# Reworking a minibinder for a bacterial DNA-binding protein

The target is a DNA-binding protein from Actinomycetota, or possibly one domain of it. Its binding site is a hydrophobic patch formed by helices and adjoining loops, with acidic residues around the edge.

Target sequence: MRNRLRTLRAERRWSQADLADRCQVSRQTINAIETERYDPGLPLAFTLAGIFELTIEEIFFPDRADRADHADRPDGPAASGTRR

The starting design was a helical minibinder of 78 residues: PSPRERRLRRALRYFLIFGPRDARRAGNPEGERGARELLRRLGAGEDPDEIAEELRRVLERYFPEIYTRILEARLRRV

Here is the predicted structure of the unmutated complex.
Amino acid sequence: MRNRLRTLRAERRWSQADLADRCQVSRQTINAIETERYDPGLPLAFTLAGIFELTIEEIFFPDRADRADHADRPDGPAASGTRR
Amino acid sequence: PSPRERRLRRALRYFLIFGPRDARRAGNPEGERGARELLRRLGAGEDPDEIAEELRRVLERYFPEIYTRILEARLRRV
């Protein structure tokens, strides 16, 4: 999911760890969101919006493909070639 | 469409995009199914006030309380 977290964090001179502490998540989680390898849950997206005093819509930019193409079911057969 | 209706559809859209993913990740097939169905109905042009009522019920029944709190906060700004 496209987002502005890197820009917004950098404007405040925060490291990924600084932002992670404010959100009570790992730095790895912030990095994964910034690099679009992980989509945040709604509570985390709402928390991030509050921290930057923006709406979720001003930070996160889902498109129509995001609803269909992100299959991350935990109970499926193990897929060969897992990359991330 | 009125400005209010556009704001309401936008507010609901983010719940209906995140909701199915959040439910799937939590092993919550009933929440996932309920949220996905409401997303389909919103996309089909159904009344967003009716969708908001149904979404509140799905969140209250199948999701942690934080989701209902977030919905209420967003609806106040519509």
């Amino acid at each position: 999911m496209r987002n502005r977290l890197r820009t917004l964090r950098a404007e405040r001179r925060w490291s990924q760890a600084d932002l992670a502490d404010r959100c009570q998540v790992s730095r790895q989680t912030i990095n994964a969101i910034e690099t679009e390898r992980y989509d945040p849950g709604l509570p985390l997206a709402f928390t991030l919006a509050g921290i930057f005093e923006l709406t979720i819509e001003e930070i996160f930019f889902p498109d129509r493909a995001d609803r269909a193409d992100h299959a991350d079911r935990p109970d499926g057969p193990a897929a060969s070639g897992t990359r991330r | 469409p009125s400005p209010r209706e556009r704001r309401l559809r936008r507010a609901l859209r983010y719940f209906l995009i995140f909701g199915p993913r959040d439910a799937r990740r939590a092993g919550n097939p009933e929440g996932e199914r309920g949220a996905r169905e409401l997303l389909r109905r919103l996309g089909a042009g159904e009344d967003p006030d009716e969708i908001a009522e149904e979404l509140r019920r799905v969140l209250e029944r199948y999701f942690p309380e934080i989701y209902t709190r977030i919905l209420e906060a967003r609806l106040r700004r519509v």

At the start, the binder's first helix laid F15 and F18 against target L42, while its fourth helix covered target P43 and F46. Binder arginines reached out to the target's acidic residues, including D39 and E57.

A script chose the swaps, and each trial was built on and compared with the current lead, the best design up to that point. The structures are computed, so every effect on binding is a prediction rather than a measurement.

## Trial 1: A73->K

Binder A73, in the fourth helix, only grazed target F46. With A73->K, the design ranked about level with the start, which remained the current lead. The lysine did rest against F46, but any benefit may have been offset by placing a flexible, charged side chain beside a hydrophobic ring.

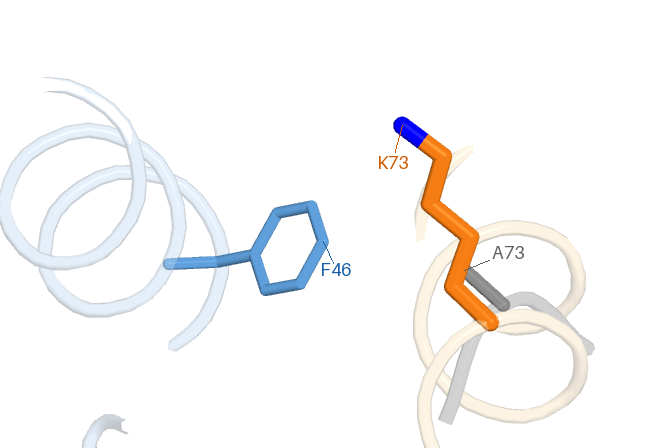
A73->K beside target F46, with the old side chain in gray, the new one in orange and the target's residues in blue. Throughout, dashed lines are the polar contacts of just the one model drawn; a bond that most other predictions lack is treated as absent in the text.

## Trial 2: R74->M

The swap R74->M replaced a fourth-helix arginine that formed a salt bridge with target E57. The result was a far better predicted binder and became the current lead.

Methionine itself only brushed target F46, I56 and E57. Elsewhere, binder A73 settled against target F46, R77 met target T55, and R21 gained a hydrogen bond to the backbone of target P40. A nonpolar side chain may suit this edge of the hydrophobic patch, letting the binder seat more snugly even without the salt bridge.

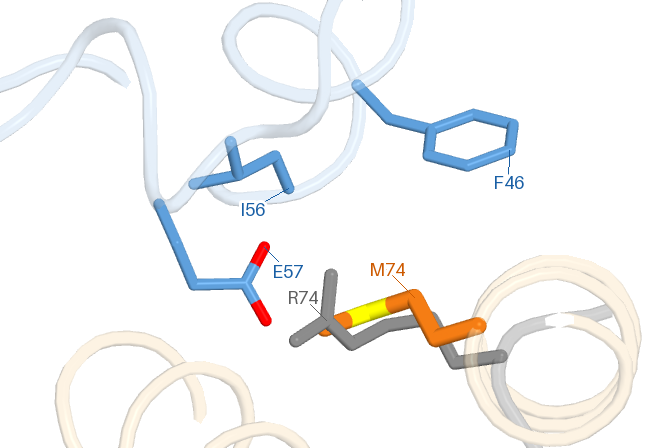
R74->M with target F46, I56 and E57.

## Trial 3: R21->Q

In the first helix, binder R21 paired with the charge of target D39 and hydrogen-bonded to the P40 backbone. R21->Q left the modelled interaction essentially unchanged and was not kept. Glutamine bonded to the backbones of both D39 and P40, and binder R25 gained a hydrogen bond to target Y38. These bonds plausibly made up for the missing salt bridge.

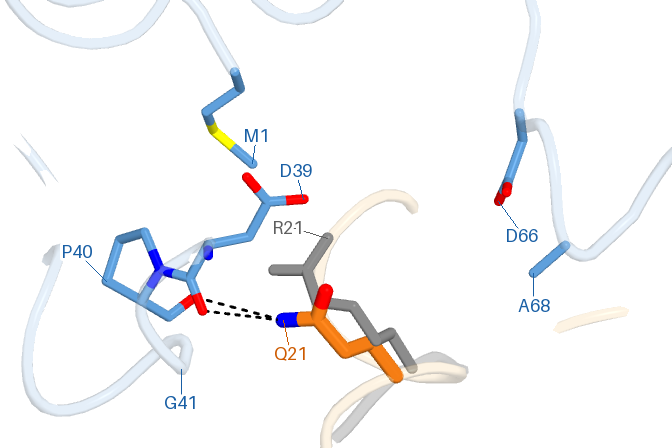
R21->Q near target D39, P40 and G41.

## Trial 4: R10->S and I70->T

Binder R10 lay against target E57, and binder I70 covered target L42, P43 and F46. Together, R10->S and I70->T scored far below the current lead. The variant could not be placed reliably on the target, so its contacts are unknown. Putting a smaller, polar threonine on the hydrophobic patch is a plausible cost, but the two swaps cannot be separated.

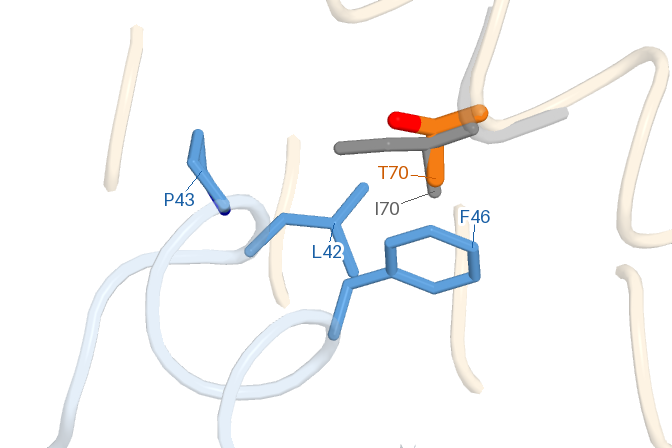
I70->T, overlaid on the earlier design's pose, with target L42, P43 and F46.

## Trial 5: R21->Y

R21->Y put an aromatic ring in place of the binder arginine that held target D39 and the P40 backbone. This design ranked far lower, and no dependable binding arrangement emerged. Since glutamine had been tolerated, the lost charge is unlikely to be the whole explanation. The target loop probably favors a slender, flexible hydrogen-bond donor over a rigid ring.

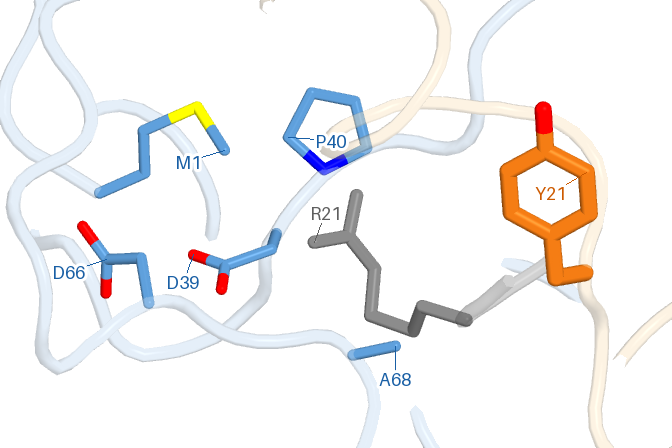
R21->Y, superimposed on the earlier pose, near target M1, D39 and P40.

## Trial 6: D22->N and R25->Y

Binder D22 sat against target G41 and hydrogen-bonded to the L42 backbone, while binder R25 leaned on target Y38 and bonded to the D39 backbone. Combining D22->N with R25->Y gave a far poorer predicted binder, whose position on the target was uncertain. Asparagine is a weaker hydrogen-bond acceptor than aspartate, and tyrosine lacks arginine's flexibility, so either could have disturbed the backbone contacts.

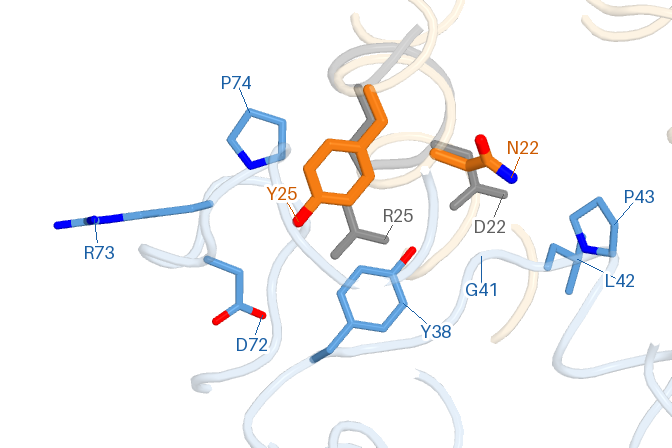
D22->N and R25->Y, laid onto the earlier pose, with target Y38, G41, L42 and P43.

## Trial 7: Y14->S and M74->R

Y14->S shortened a binder residue that touched target E57 and P62 and bonded to the F60 backbone. Alongside it, M74->R replaced the methionine that skimmed target F46, I56 and E57. The modelled interaction got much weaker.

Serine hydrogen-bonded to E57 but reached neither F60 nor P62. Binder R74 recovered its salt bridge, while R77 left target T55. Undoing trial 2 probably accounts for some of the drop, and losing the tyrosine ring may have added to it.

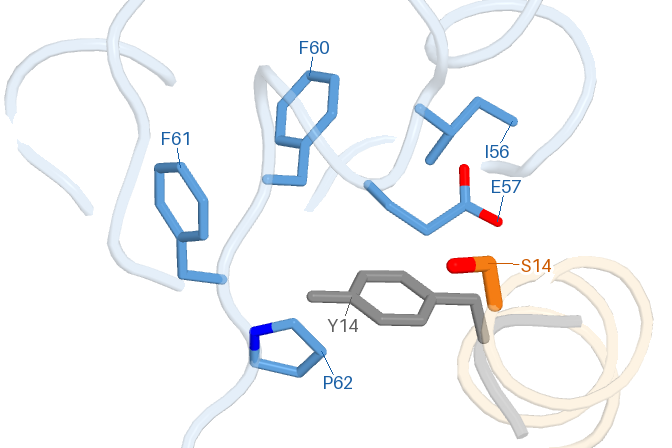
Y14->S among target I56, E57, F60, F61 and P62.

## Trial 8: A11->R and R77->L

Binder A11 was just within reach of target E57, and binder R77 rested on target T55. With A11->R and R77->L, the design scored far below the current lead. R11 formed a salt bridge with E57, but L77 found no lasting partner, and binder R21 lost its bond to the target P40 backbone. Either swap might have upset the fit, and the added charge pair was not enough to compensate.

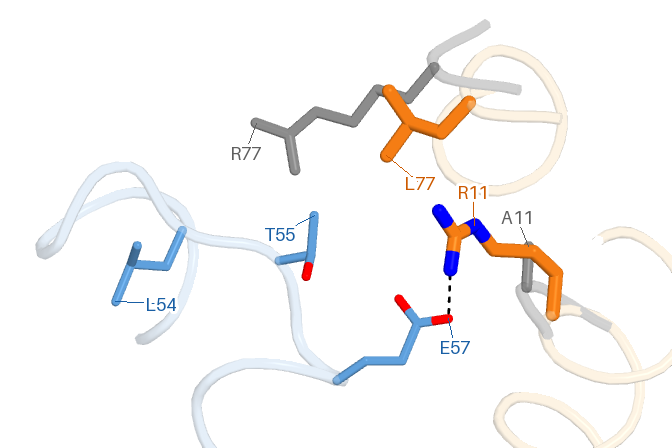
A11->R and R77->L with target L54, T55 and E57.

## Trial 9: R25->W and E32->T

R25->W changed the binder residue that met target Y38 and the D39 backbone, while E32->T changed a second-helix residue with no consistent target contact. The pair ranked far lower and yielded no trustworthy pose. As in trial 6, a ring at position 25 may have fitted poorly against the loop, though again a second swap clouds the cause.

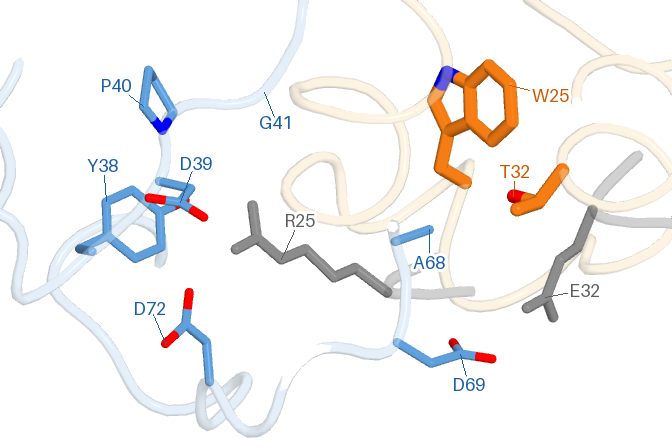
R25->W and E32->T, overlaid on the earlier pose, with target Y38, D39 and P40.

## Trial 10: E32->D and R77->H

This trial combined E32->D, at a binder position clear of the target, with R77->H, at the one touching target T55. It produced a much poorer predicted binder. Neither new residue kept a contact with the target. Binder R10 gained a salt bridge to target E57, while R21 lost its bond to target P40. Histidine may be too short to stand in for arginine, but aspartate could also have destabilized the second helix.

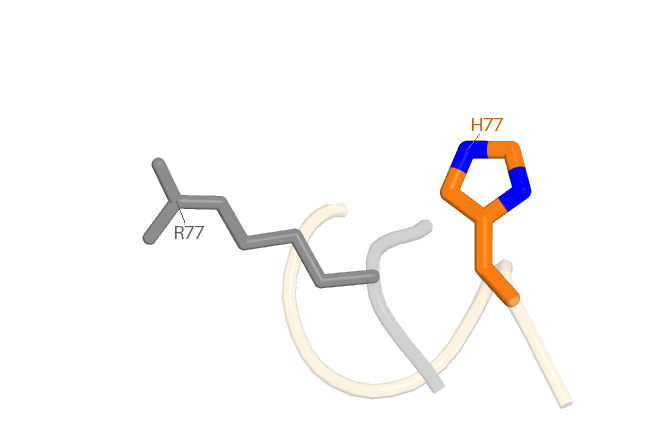
R77->H, with the old binder laid onto the new pose and no target residue near enough to draw.

## Trial 11: R77->W

R77->W changed only the binder arginine lying against target T55. The design ranked far lower, with no reliable placement on the target. Leucine and histidine had also appeared here in much poorer predicted binders, but this time the position was isolated. Arginine's charge or flexibility may matter, although the T55 contact hardly explains so large an effect.

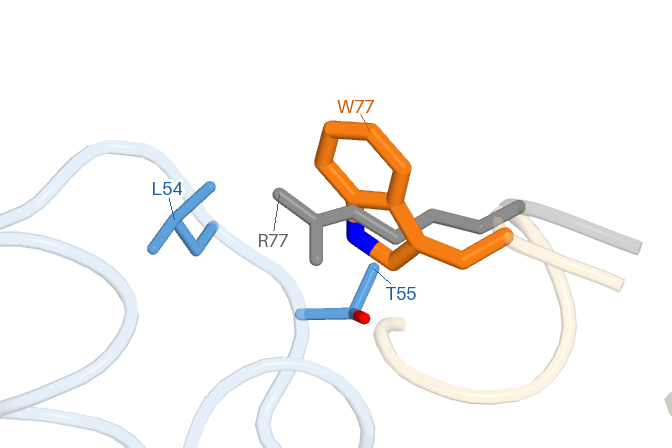
R77->W beside target L54 and T55.

## Trial 12: F15->Y

Binder F15 pressed against target L42, and F15->Y added a hydroxyl to its ring. The modelled interaction got weaker. Tyrosine still touched L42, so the contacts offer no explanation. One possibility is that the hydroxyl became partly buried without a hydrogen-bond partner.

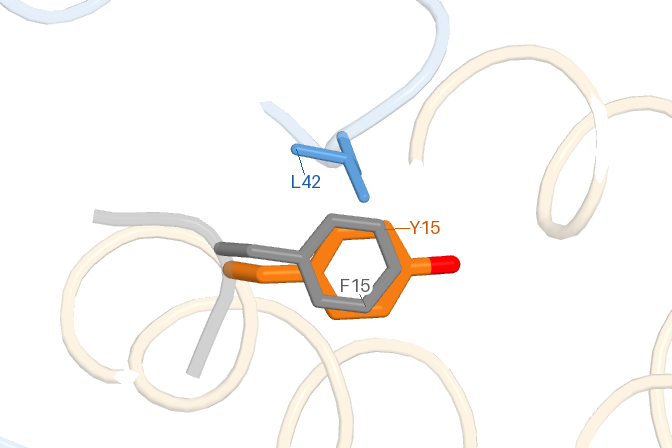
F15->Y next to target L42.

## Trial 13: P20->R and R21->Q

Binder P20 made only glancing contact with target A68, and its neighbor R21 engaged target D39 and P40. With P20->R and R21->Q, the design ranked higher and became the current lead.

R20 formed a salt bridge with target D69, and Q21 again bonded to the D39 and P40 backbones. Binder R10 gained a bond to the target E57 backbone and F18 reached target F60, although R77 lost target T55. Because R21->Q alone had been neutral, P20->R probably drove the gain, perhaps with the glutamine's help. Besides adding a charge pair, it removed a proline that may have strained the helix.

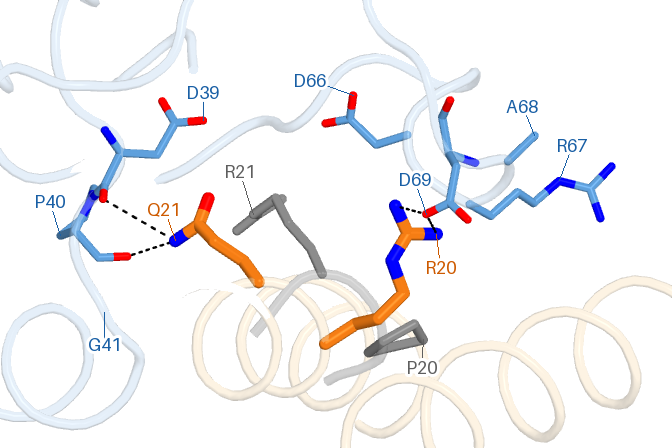
P20->R and R21->Q with target D39, P40, A68 and D69.

## Trial 14: D22->S and R36->K

D22->S altered the binder residue touching target G41 and the L42 backbone, and R36->K altered one with no regular target partner. The variant scored far below the current lead. Serine kept the hydrogen bond but lost the G41 contact, and lysine stayed out of the interface. Aspartate's charge and reach may suit this stretch of backbone, though an effect of R36->K cannot be excluded.

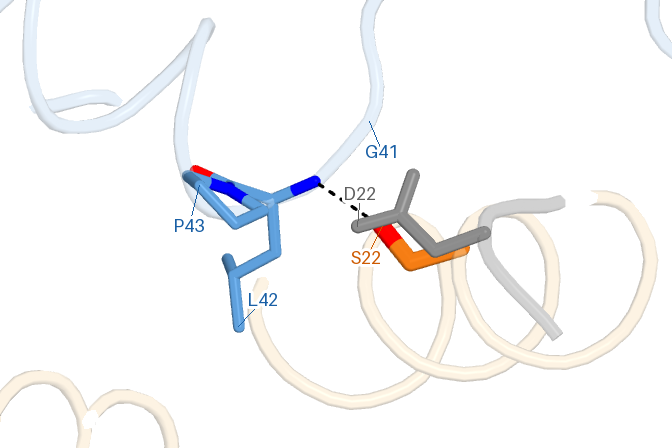
D22->S with target G41, L42 and P43.

## Trial 15: Y14->W

Binder Y14 nestled against target I56, E57 and P62 and hydrogen-bonded to the F60 backbone. After Y14->W, the modelled interaction was much weaker. Tryptophan kept the packing and extended it to target F60 and F61, while binder M74 closed in on target F46. However, the F60 hydrogen bond disappeared, as did the one from binder R10 to target E57. Extra surface apparently could not replace well-placed backbone bonds.

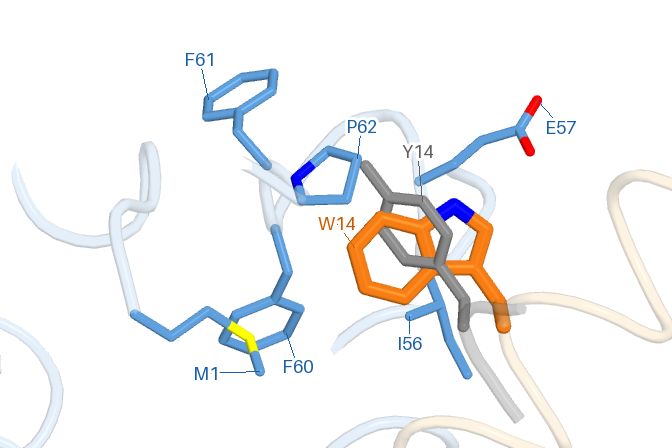
Y14->W among target I56, E57, F60, F61 and P62.

## Trial 16: F18->W and L39->V

Binder F18 was surrounded by target M1, P40, L42, A45, I56 and F60, whereas binder L39 had no persistent target contact. F18->W with L39->V gave a far poorer predicted binder.

The binder shifted on the target. Tryptophan picked up target G41 but lost P40 and I56, and valine stayed clear. Binder R10 and I17 also came away from target E57 and P62, respectively. The larger ring probably overfilled its pocket, although valine may have changed the binder's own packing.

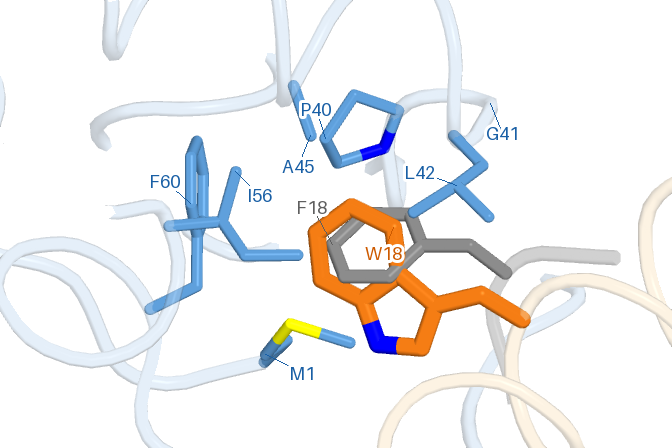
F18->W with target M1, P40, L42, A45, I56 and F60.

## What this target wants from a binder

The best design came from trial 13. It carried P20->R, R21->Q and R74->M, and ranked far higher than the start, with a confidently predicted interface.

Final sequence: PSPRERRLRRALRYFLIFGRQDARRAGNPEGERGARELLRRLGAGEDPDEIAEELRRVLERYFPEIYTRILEAMLRRV

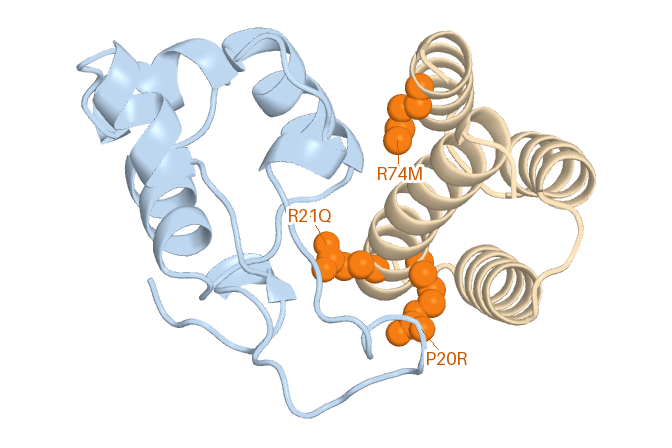
The final complex, with the target in pale blue, the binder in pale orange and side chains that differ from the start as orange spheres.

The predictions favor a closely fitted hydrophobic center. Binder F18 fills the pocket beside target L42, while F15, I66, Y67, I70 and A73 cover target L42, P43 and F46. At the border, position 74 did much better with methionine than with arginine.

Around that center, they favor hydrogen bonds to the target's backbone, supplied by tyrosine at binder position 14, glutamine or arginine at 21, aspartate at 22, and arginines at 10 and 25. The evidence for 10, 22 and 25 comes only from paired swaps. Arginine at 20 reaches target D69, and arginine at 77 seems worth keeping despite having no steady contact in the final model.

The predictions argue against larger rings at 14 and 15, aromatics at 21 and 77 and, less certainly, tryptophan at 18, aromatics at 25 or a polar residue at 70. They also give little reason to chase salt bridges with target E57: no variant that added one ranked higher, and the largest gain came from a swap that removed one.